Design review: a helical minibinder against an AraC-type arabinose-binding/dimerisation domain-containing protein

The target is an AraC-type arabinose-binding/dimerisation domain-containing protein, and the sequence used may be one domain of it. The binder is an 86-residue minibinder.

Target sequence: MHWFHNILVTIFNYFGRYRIINDRIDHEPYLERYYLFLKEREDFPFNVFIHRFLKSDPDDLHDHPWSFRSIILKGGYWEYTKEGKFWRGPFTYRYNPPEAFHRVELDKNIPYCWTLFIPGKRMKDWGFDTERGWIQQEQYLIKKKKTI

Starting binder sequence, the first parent sequence: SEALDEWIDEKVDEYDMLSKKEKEEFRKELKKVIEEDDSDEDYLSDEIFKRYRKIVKKYQKIAAKKSLAFFGLSLIFVLIYILFLN

The two are predicted to dock like this:
Amino acid sequence: MHWFHNILVTIFNYFGRYRIINDRIDHEPYLERYYLFLKEREDFPFNVFIHRFLKSDPDDLHDHPWSFRSIILKGGYWEYTKEGKFWRGPFTYRYNPPEAFHRVELDKNIPYCWTLFIPGKRMKDWGFDTERGWIQQEQYLIKKKKTI
Amino acid sequence: SEALDEWIDEKVDEYDMLSKKEKEEFRKELKKVIEEDDSDEDYLSDEIFKRYRKIVKKYQKIAAKKSLAFFGLSLIFVLIYILFLN
């Protein structure tokens, strides 16, 4: 029912809580993301999204700089890991630590997947190496904005 | 400075569940603590940055509490849609 979906997108988009995420290789729409909890979490230890997959990952196995948990709500996907290829169907719960490599592929017969996605605390921050050591990016950049 | 004010505005506006009053208070607290930094370094002093982070945490908690109603309602709505209407 497309009008329910349109209403869902319209409401979330009005609050700035709907985004289409593009893949990193072809820059084509890869999934829809609905922000259920925080619009921007920064260093808050988690957030909660709904993801609707639009296509398979176009690339080889990859990892994430954060842990995440997911529950498939409808449809499913094939998950490629270093241990093999596995079908993940409805209500499959997954925990993925930051170092875990995986790739998602949609099935020809069930070419859709909706997930509840719960990213955990970011394990990687960035910054600048200075003569006094490593400085977190905000600590460094705010000073630059202040001084001009 | 204008660059600092713009950065603060962008930072604060990410917290969509804060009221206009809360956002204005957040902006003022951030600007005050950043302007109190008198170090000669190219980055904020550790003391100032620690105070900055405490302010962000304070308003992040307020925004998170207000986001609970949106989270609860949106989760129910989306689950009904995905499981029963889609």
């Amino acid at each position: 029912m497309h009008w329910f979906h349109n209403i869902l997108v319209t409401i979330f988009n009005y609050f700035g809580r709907y985004r289409i995420i593009n893949d990193r290789i072809d820059h084509e729409p890869y999934l829809e993301r609905y922000y259920l909890f925080l619009k921007e979490r920064e260093d808050f230890p988690f957030n909660v999204f709904i993801h609707r997959f639009l296509k398979s990952d176009p690339d080889d196995l990859h990892d994430h700089p954060w842990s995440f948990r997911s529950i498939i709500l409808k449809g499913g996907y094939w998950e490629y890991t270093k241990e093999g290829k596995f079908w993940r169907g409805p209500f499959t719960y997954r925990y993925n630590p930051p170092e875990a490599f995986h790739r998602v592929e949609l099935d020809k017969n069930i070419p859709y997947c909706w997930t509840l996605f719960i990213p955990g605390k970011r394990m990687k921050d960035w910054g600048f190496d200075t003569e006094r050591g490593w400085i977190q990016q905000e600590q460094y950049l705010i000073k630059k904005k202040k001084t001009i | 400075s204008e660059a600092l004010d713009e950065w603060i505005d962008e930072k604060v506006d990410e917290y969509d569940m804060l009221s206009k009053k809360e956002k204005e208070e957040f902006r003022k607290e951030l600007k005050k603590v950043i302007e109190e930094d008198d170090s000669d370094e190219d980055y904020l002093s550790d003391e100032i940055f620690k105070r900055y982070r405490k302010i962000v945490k304070k308003y992040q908690k307020i925004a998170a509490k207000k986001s609970l109603a949106f989270f609860g309602l949106s989760l129910i709505f989306v689950l009904i849609y995905i499981l029963f209407l889609n």

Everything below, structures and binding outcomes alike, comes from computation, and experiments could disagree.

The modelled site has two characters. One part is greasy: the target's F4, L8, F12, L36, F37, I50, L73 and W114 face the second half of the binder's long third helix, roughly positions 64 to 85. The other part is polar and charged. The target's R41, E42 and D43 lie near the middle of that helix and the end of helix 1, while E138, Q139 and the lysine-rich tail from K143 onward meet the start of helix 1 and the loop before helix 3.

The first variant combines two mutations, D to S at position 16 and A to G at position 64. Against the parent sequence, it is predicted to be equivalent. D16, in a loop, forms a salt bridge with the target's R17 and packs against K39; S16 has neither, but its backbone hydrogen-bonds to E40. On helix 3, A64 rests on F44, and G64 makes only slight contact with F37 and L38. The new contacts near E40 and E42 may offset the lost charge pair. The parent sequence stays as it was.

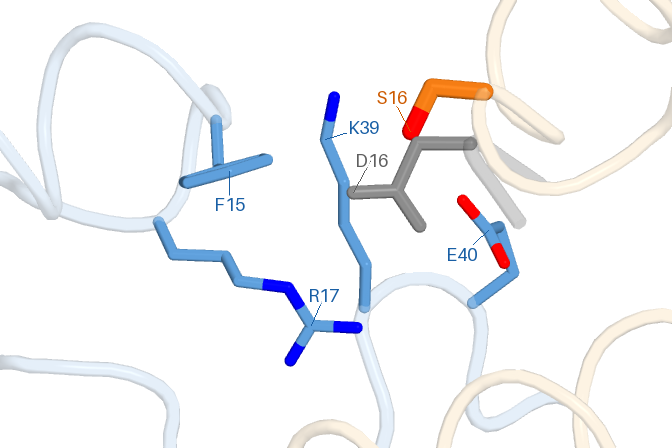
Close-up of D16S near the target's F15, R17, K39 and E40, with the old side chain gray, the new one orange and the target's residues blue. Here and below, any dashes link polar atoms that lie close in one sampled model; the text follows the consensus of the predictions, so the two can differ.

The next variant changes L to K at position 4, in helix 1. Relative to the parent sequence, this mutation is predicted to make the interaction with the target neither stronger nor weaker. L4 packs against the target's K145 and K146; K4 lies against K143 instead. Lysine brings a positive charge to an already positive tail, which should not help, but a new salt bridge between the binder's D42 and K144 may compensate. L4 is kept.

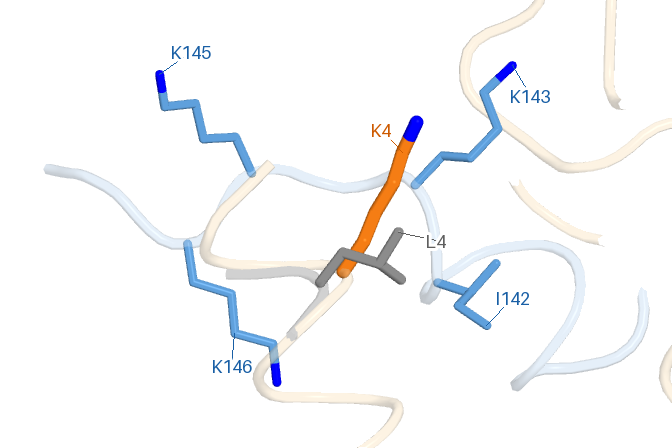
Close-up of L4K with the target's I142, K143, K145 and K146.

Next comes W to Y at position 7, also in helix 1. The model suggests that this mutation leaves affinity for the target higher than before. W7 packs against the target's E138, I142 and K145. Y7 keeps all three contacts and adds a hydrogen bond to E138. A likely reason is that tyrosine remains aromatic while offering a polar group to an acidic neighbour. Y7 is carried forward in the new parent sequence.

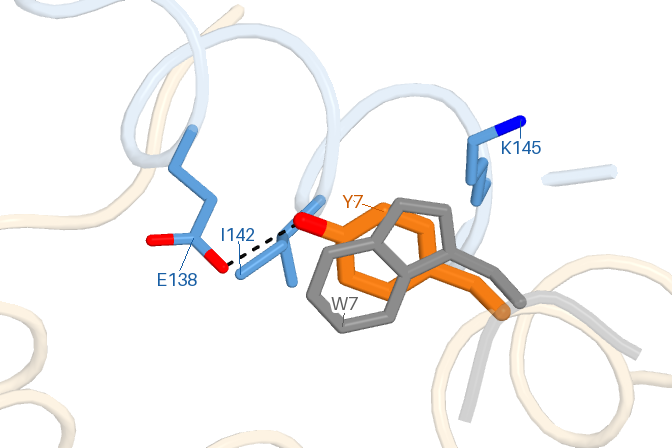
Close-up of W7Y with the target's E138, I142 and K145.

The following variant pairs E to A at position 14, in helix 1, with Q to E at position 60, in helix 3. Against the parent sequence, it is predicted to be stronger. E14 packs on the target's E40 but sits close to E42, a like charge; A14 keeps the packing without the charge. Q60 hydrogen-bonds to D43 and to the backbone of R41. E60 bonds instead to the backbone of E42, D43 and F44, and packs on R41 as well. Relief of repulsion at position 14 may contribute, but the two effects cannot be separated. Both mutations are carried forward.

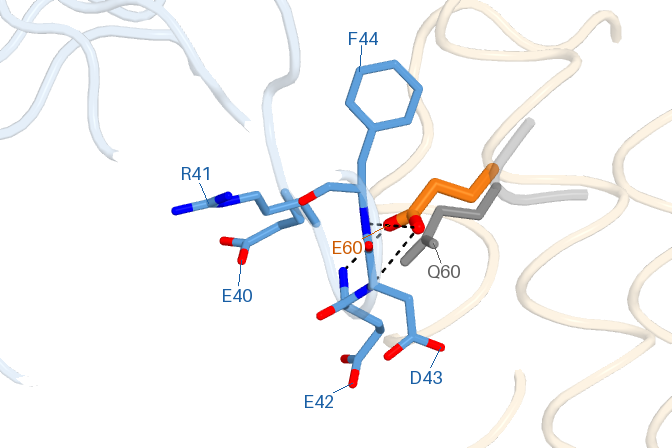
Close-up of Q60E with the target's E40, R41, E42, D43 and F44.

Three helix 3 mutations come next: D to A at position 46, V to I at position 56 and L to M at position 75. Relative to the parent sequence, together they are predicted to make the interaction with the target neither stronger nor weaker. D46 hydrogen-bonds to the target's Q139, and A46 hardly reaches it. I56 still packs on E42, as V56 does. M75 keeps L75's contact with L36 and adds L116. The extra nonpolar contact may balance the lost hydrogen bond. None of the three is carried forward.

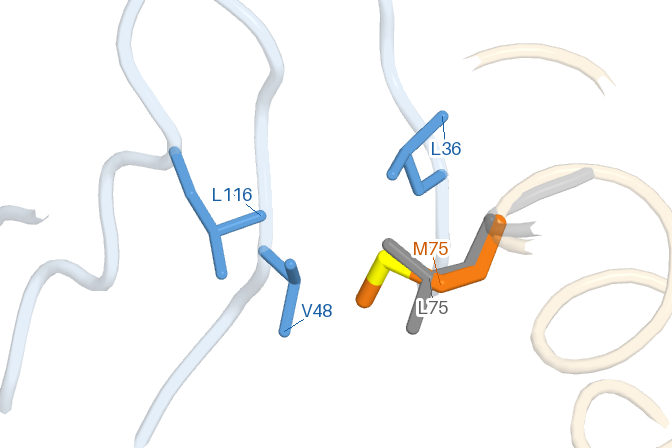
Close-up of L75M with the target's L36, V48 and L116.

Another triple changes E to D at position 35, in helix 2, and D to L at position 46 and S to I at position 67, both in helix 3. The model suggests that this combination leaves affinity for the target far lower than before. D35 gains a salt bridge with the target's K146, where E35 has only a glancing contact. L46 loses the hydrogen bond to Q139, and I67 adds L38 to S67's contact with F37. These contacts do not explain so large a drop, and no single mutation can be blamed. The parent sequence is unchanged.

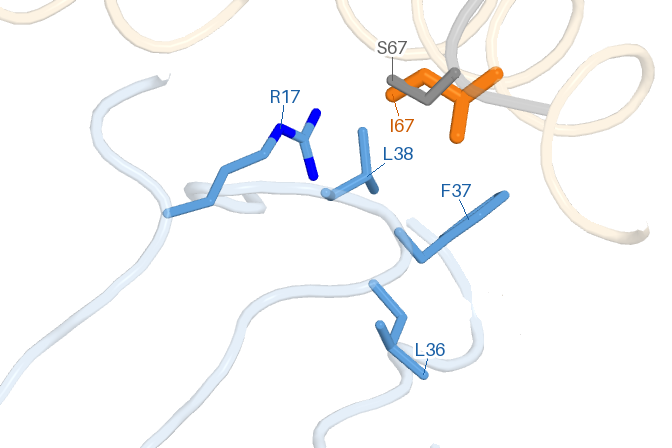
Close-up of S67I with the target's R17, L36, F37 and L38.

The next variant works in the greasy half of helix 3: F to S at position 77, V to A at position 78 and I to F at position 82. Against the parent sequence, it is predicted to be weaker. F77 packs on the target's L8 and I11, and S77 has no lasting contact. V78 packs on F12 and I50, whereas A78 only grazes I50. F82 keeps L73, K74 and W114 but loses I50. Smaller side chains at 77 and 78 probably cover less nonpolar surface, though the set was tested only as a whole. All three are dropped.

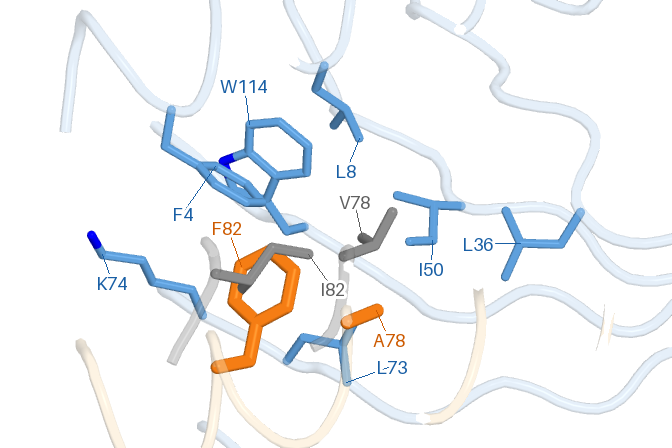
Close-up of I82F and V78A with the target's F4, L8, L36, I50, L73, K74 and W114.

Position 46 returns alone, as D to N. Relative to the parent sequence, this mutation is predicted to make the interaction with the target neither stronger nor weaker. D46 and N46 both hydrogen-bond to the target's Q139. Since Q139 is uncharged, the aspartate's negative charge probably matters little there. D46 is kept.

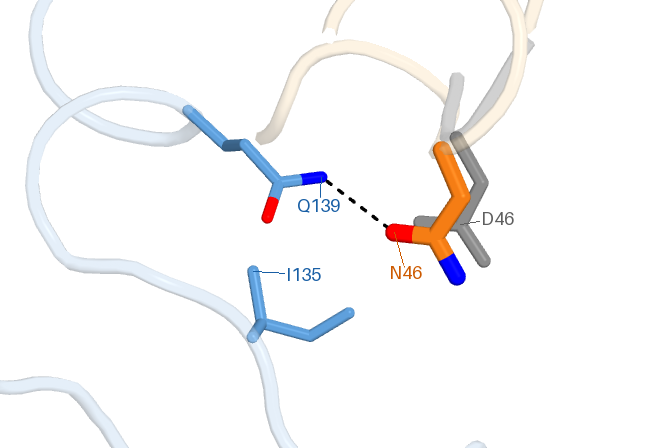
Close-up of D46N with the target's I135 and Q139.

The next variant joins Y to Q at position 7, in helix 1, Y to R at position 15, in the loop after it, and V to L at position 78, in helix 3. The model suggests that this combination leaves affinity for the target higher than before. Q7 gives up the contacts with E138 and K145, but packs on I142 and K143 and hydrogen-bonds to the backbone of L141 and K143. Y15 makes only marginal contact with the target; R15 forms a salt bridge with E42. L78 keeps V78's contacts with F12 and I50 and adds L8, Y34 and L36. The new charge pair and the larger nonpolar side chain are both plausible contributors. All three mutations are carried forward.

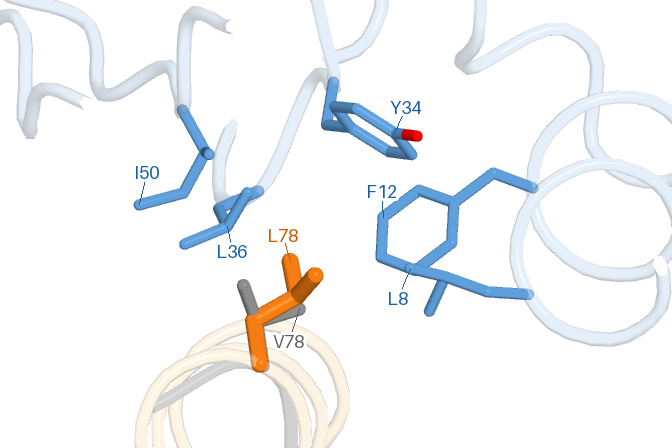
Close-up of V78L with the target's L8, F12, Y34, L36 and I50.

Position 78 is then changed alone, from L to D. Against the parent sequence, this mutation is predicted to be weaker. L78 touches the target's L8, F12, Y34, L36 and I50, while D78 keeps only F12 and I50. The likely reason is that a charged side chain is poorly suited to this mostly nonpolar pocket. L78 stays.

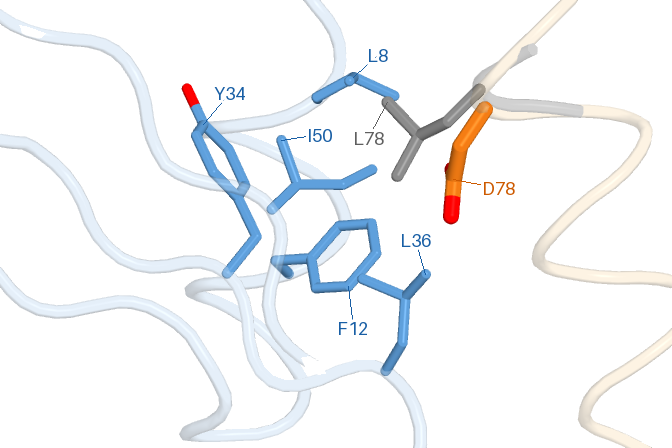
Close-up of L78D with the target's L8, F12, Y34, L36 and I50.

The following variant adds three basic residues: A to R at position 3, in helix 1, and Y to K at position 52 and E to K at position 60, both in helix 3. Relative to the parent sequence, it is predicted to make the interaction with the target far weaker. In the parent, A3 packs on the target's K143, Y52 packs on E138 and I142 and hydrogen-bonds to E138, and E60 packs on R41, E42 and F44 and bonds to the backbone of E42, D43 and F44. The model cannot place the variant reliably, so its new contacts are unknown. Repulsion from K143 and R41 may contribute, but the three mutations are not separated. None is kept.

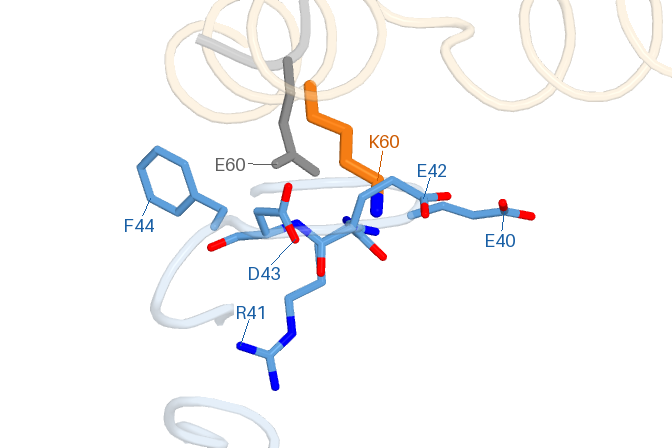
Close-up of E60K, with the variant laid onto the earlier design's pose, and the target's R41, E42, D43 and F44 among the residues drawn.

Next is E to K at position 2, near the start of helix 1. The model suggests that this mutation leaves affinity for the target where it was. E2 has no lasting contact with the target, and K2 only brushes K143. A side chain with so little contact probably has little influence, even with its charge reversed. E2 is kept.

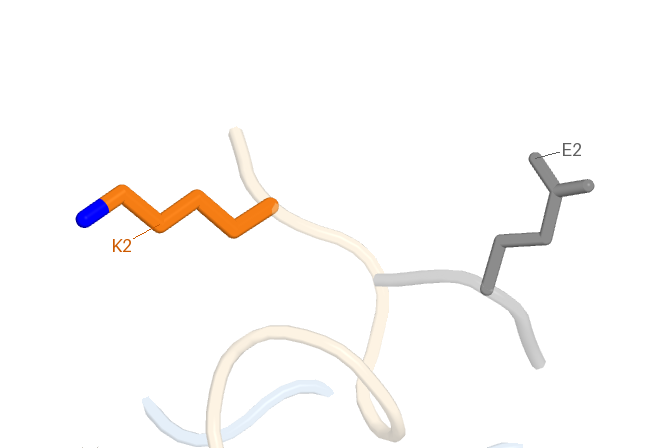
Close-up of E2K, with the old binder laid onto the new pose and no target residue close enough to be drawn.

Another variant combines E to Q at position 41, in the loop before helix 3, with D to E at position 46 and L to I at position 83, both in helix 3. Against the parent sequence, it is predicted to be equivalent. E41 forms a salt bridge with the target's R132; Q41 replaces it with a hydrogen bond and keeps the packing. E46 retains the bond to Q139, and I83 still packs on F91. The substitutes are close in size and largely preserve the contacts, which fits the result. The parent sequence does not change.

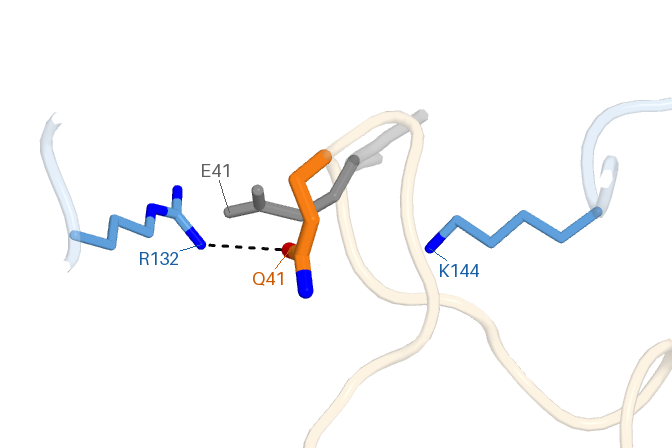
Close-up of E41Q with the target's R132 and K144.

The next variant changes M to Q at position 17, in a loop, and L to F at position 78 and L to I at position 85, both in helix 3. Relative to the parent sequence, it is predicted to make the interaction with the target weaker. Q17, like M17, makes only marginal contact. F78 keeps every contact of L78 and adds W114, while I85 loses a faint touch on M1. Phenylalanine may be too bulky here, but the listed contacts do not show it, and the mutations were tested together. None is carried forward.

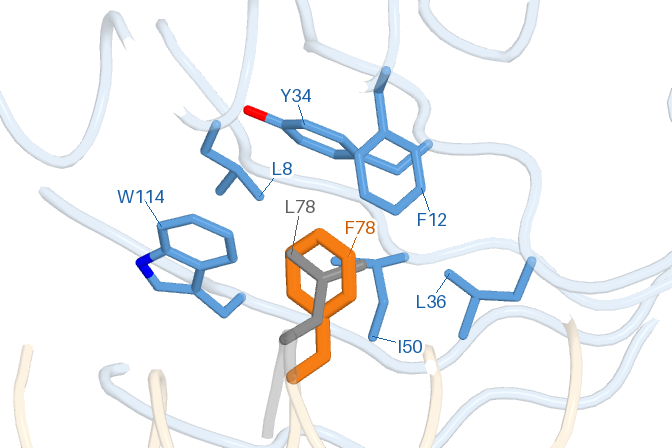
Close-up of L78F with the target's L8, F12, Y34, L36, I50 and W114.

D to N at position 46 is then tried again alone, now in the improved parent. The model suggests that this mutation leaves affinity for the target where it was. The hydrogen bond to the target's Q139 is present with either residue, again consistent with the charge being unimportant. D46 remains.

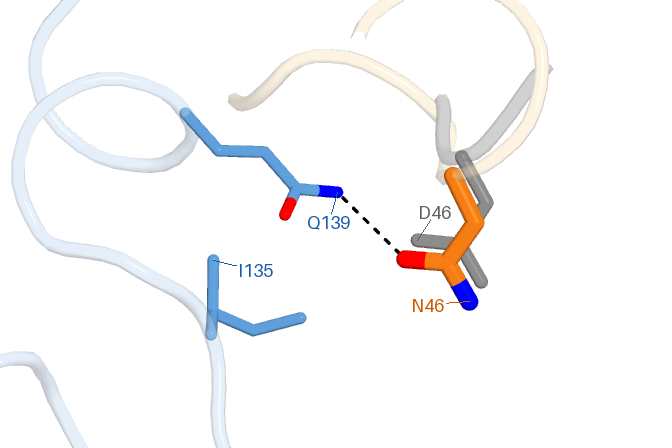
Close-up of D46N in the later parent, with the target's I135 and Q139.

The next variant carries A to E at position 3, in helix 1, with F to L at position 71 and L to A at position 83, both in helix 3. Against the parent sequence, it is predicted to be equivalent. E3 packs on the target's K143, as A3 does. L71 keeps F71's contacts with L36, F37 and V48, so a nonpolar side chain seems to suffice without the ring. A83 gives up L83's packing on F91. The parent sequence is retained.

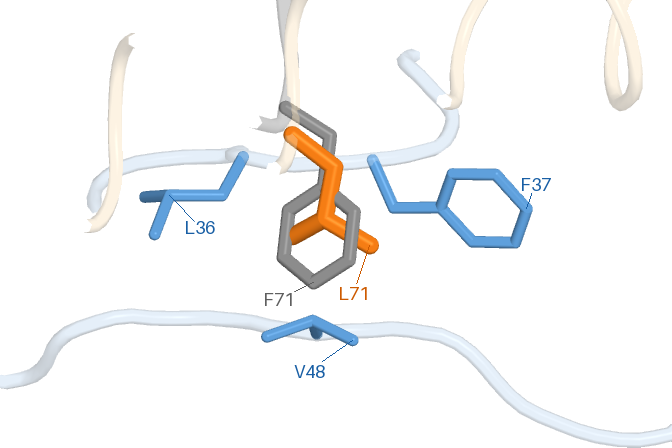
Close-up of F71L with the target's L36, F37 and V48.

One more variant pairs Q to Y at position 7, in helix 1, with D to N at position 46, in helix 3. Relative to the parent sequence, it is predicted to make the interaction with the target neither stronger nor weaker. Y7 regains E138 and K145 and keeps I142, but loses Q7's contacts with K143; N46 still bonds to Q139. Two different sets of contacts at position 7 thus appear to serve about equally well. Q7 and D46 stay.

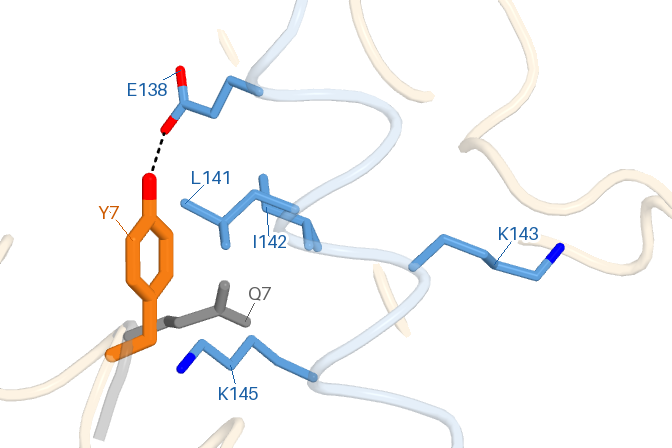
Close-up of Q7Y with the target's E138, L141, I142, K143 and K145.

That leaves the parent with Q7, A14, R15, E60 and L78 as the overall best. Its predicted binding is far stronger than that of the starting design, and its modelled interface is confident.

Final binder sequence: SEALDEQIDEKVDARDMLSKKEKEEFRKELKKVIEEDDSDEDYLSDEIFKRYRKIVKKYEKIAAKKSLAFFGLSLIFLLIYILFLN

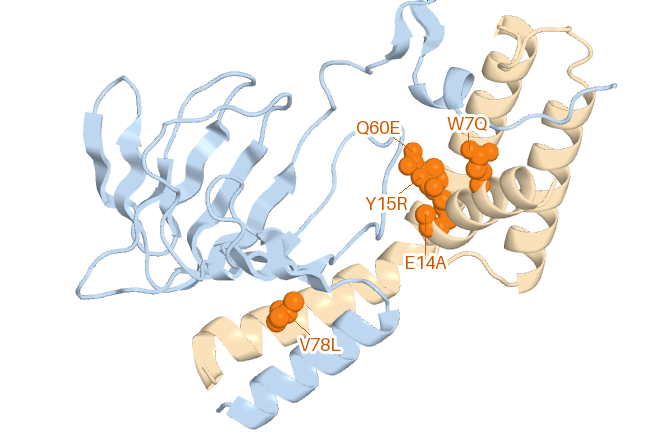
The whole final complex, with the target pale blue, the binder pale orange and the side chains that differ from the start shown as orange spheres.

What this target wants, according to the predictions, is a nonpolar helix face against its greasy patch and well-matched polar groups elsewhere. Position 78 is the clearest case. Leucine is favored, and aspartate alone weakens the prediction; alanine and phenylalanine appear only in weaker combinations, so their own effects are less certain. Position 71 seems to need a nonpolar side chain, but not necessarily an aromatic one. Position 83 tolerates isoleucine or alanine within neutral combinations.

Around the target's E40 and E42, the predictions favor avoiding negative charge at position 14 and placing arginine at position 15, though each came with other mutations. Glutamate at position 60 belongs to a stronger pair, and lysine there to a much weaker triple, so glutamate is the safer choice.

Near E138 and the lysine-rich tail, position 7 favors tyrosine or glutamine over tryptophan. Position 46 accepts aspartate or asparagine equally; glutamate and alanine also sit in neutral combinations, so the bond to Q139 looks dispensable, while leucine appears only in a much weaker one. Positions 2 and 4 tolerate lysine, but adding several basic residues at once, as at 3, 52 and 60, is best avoided.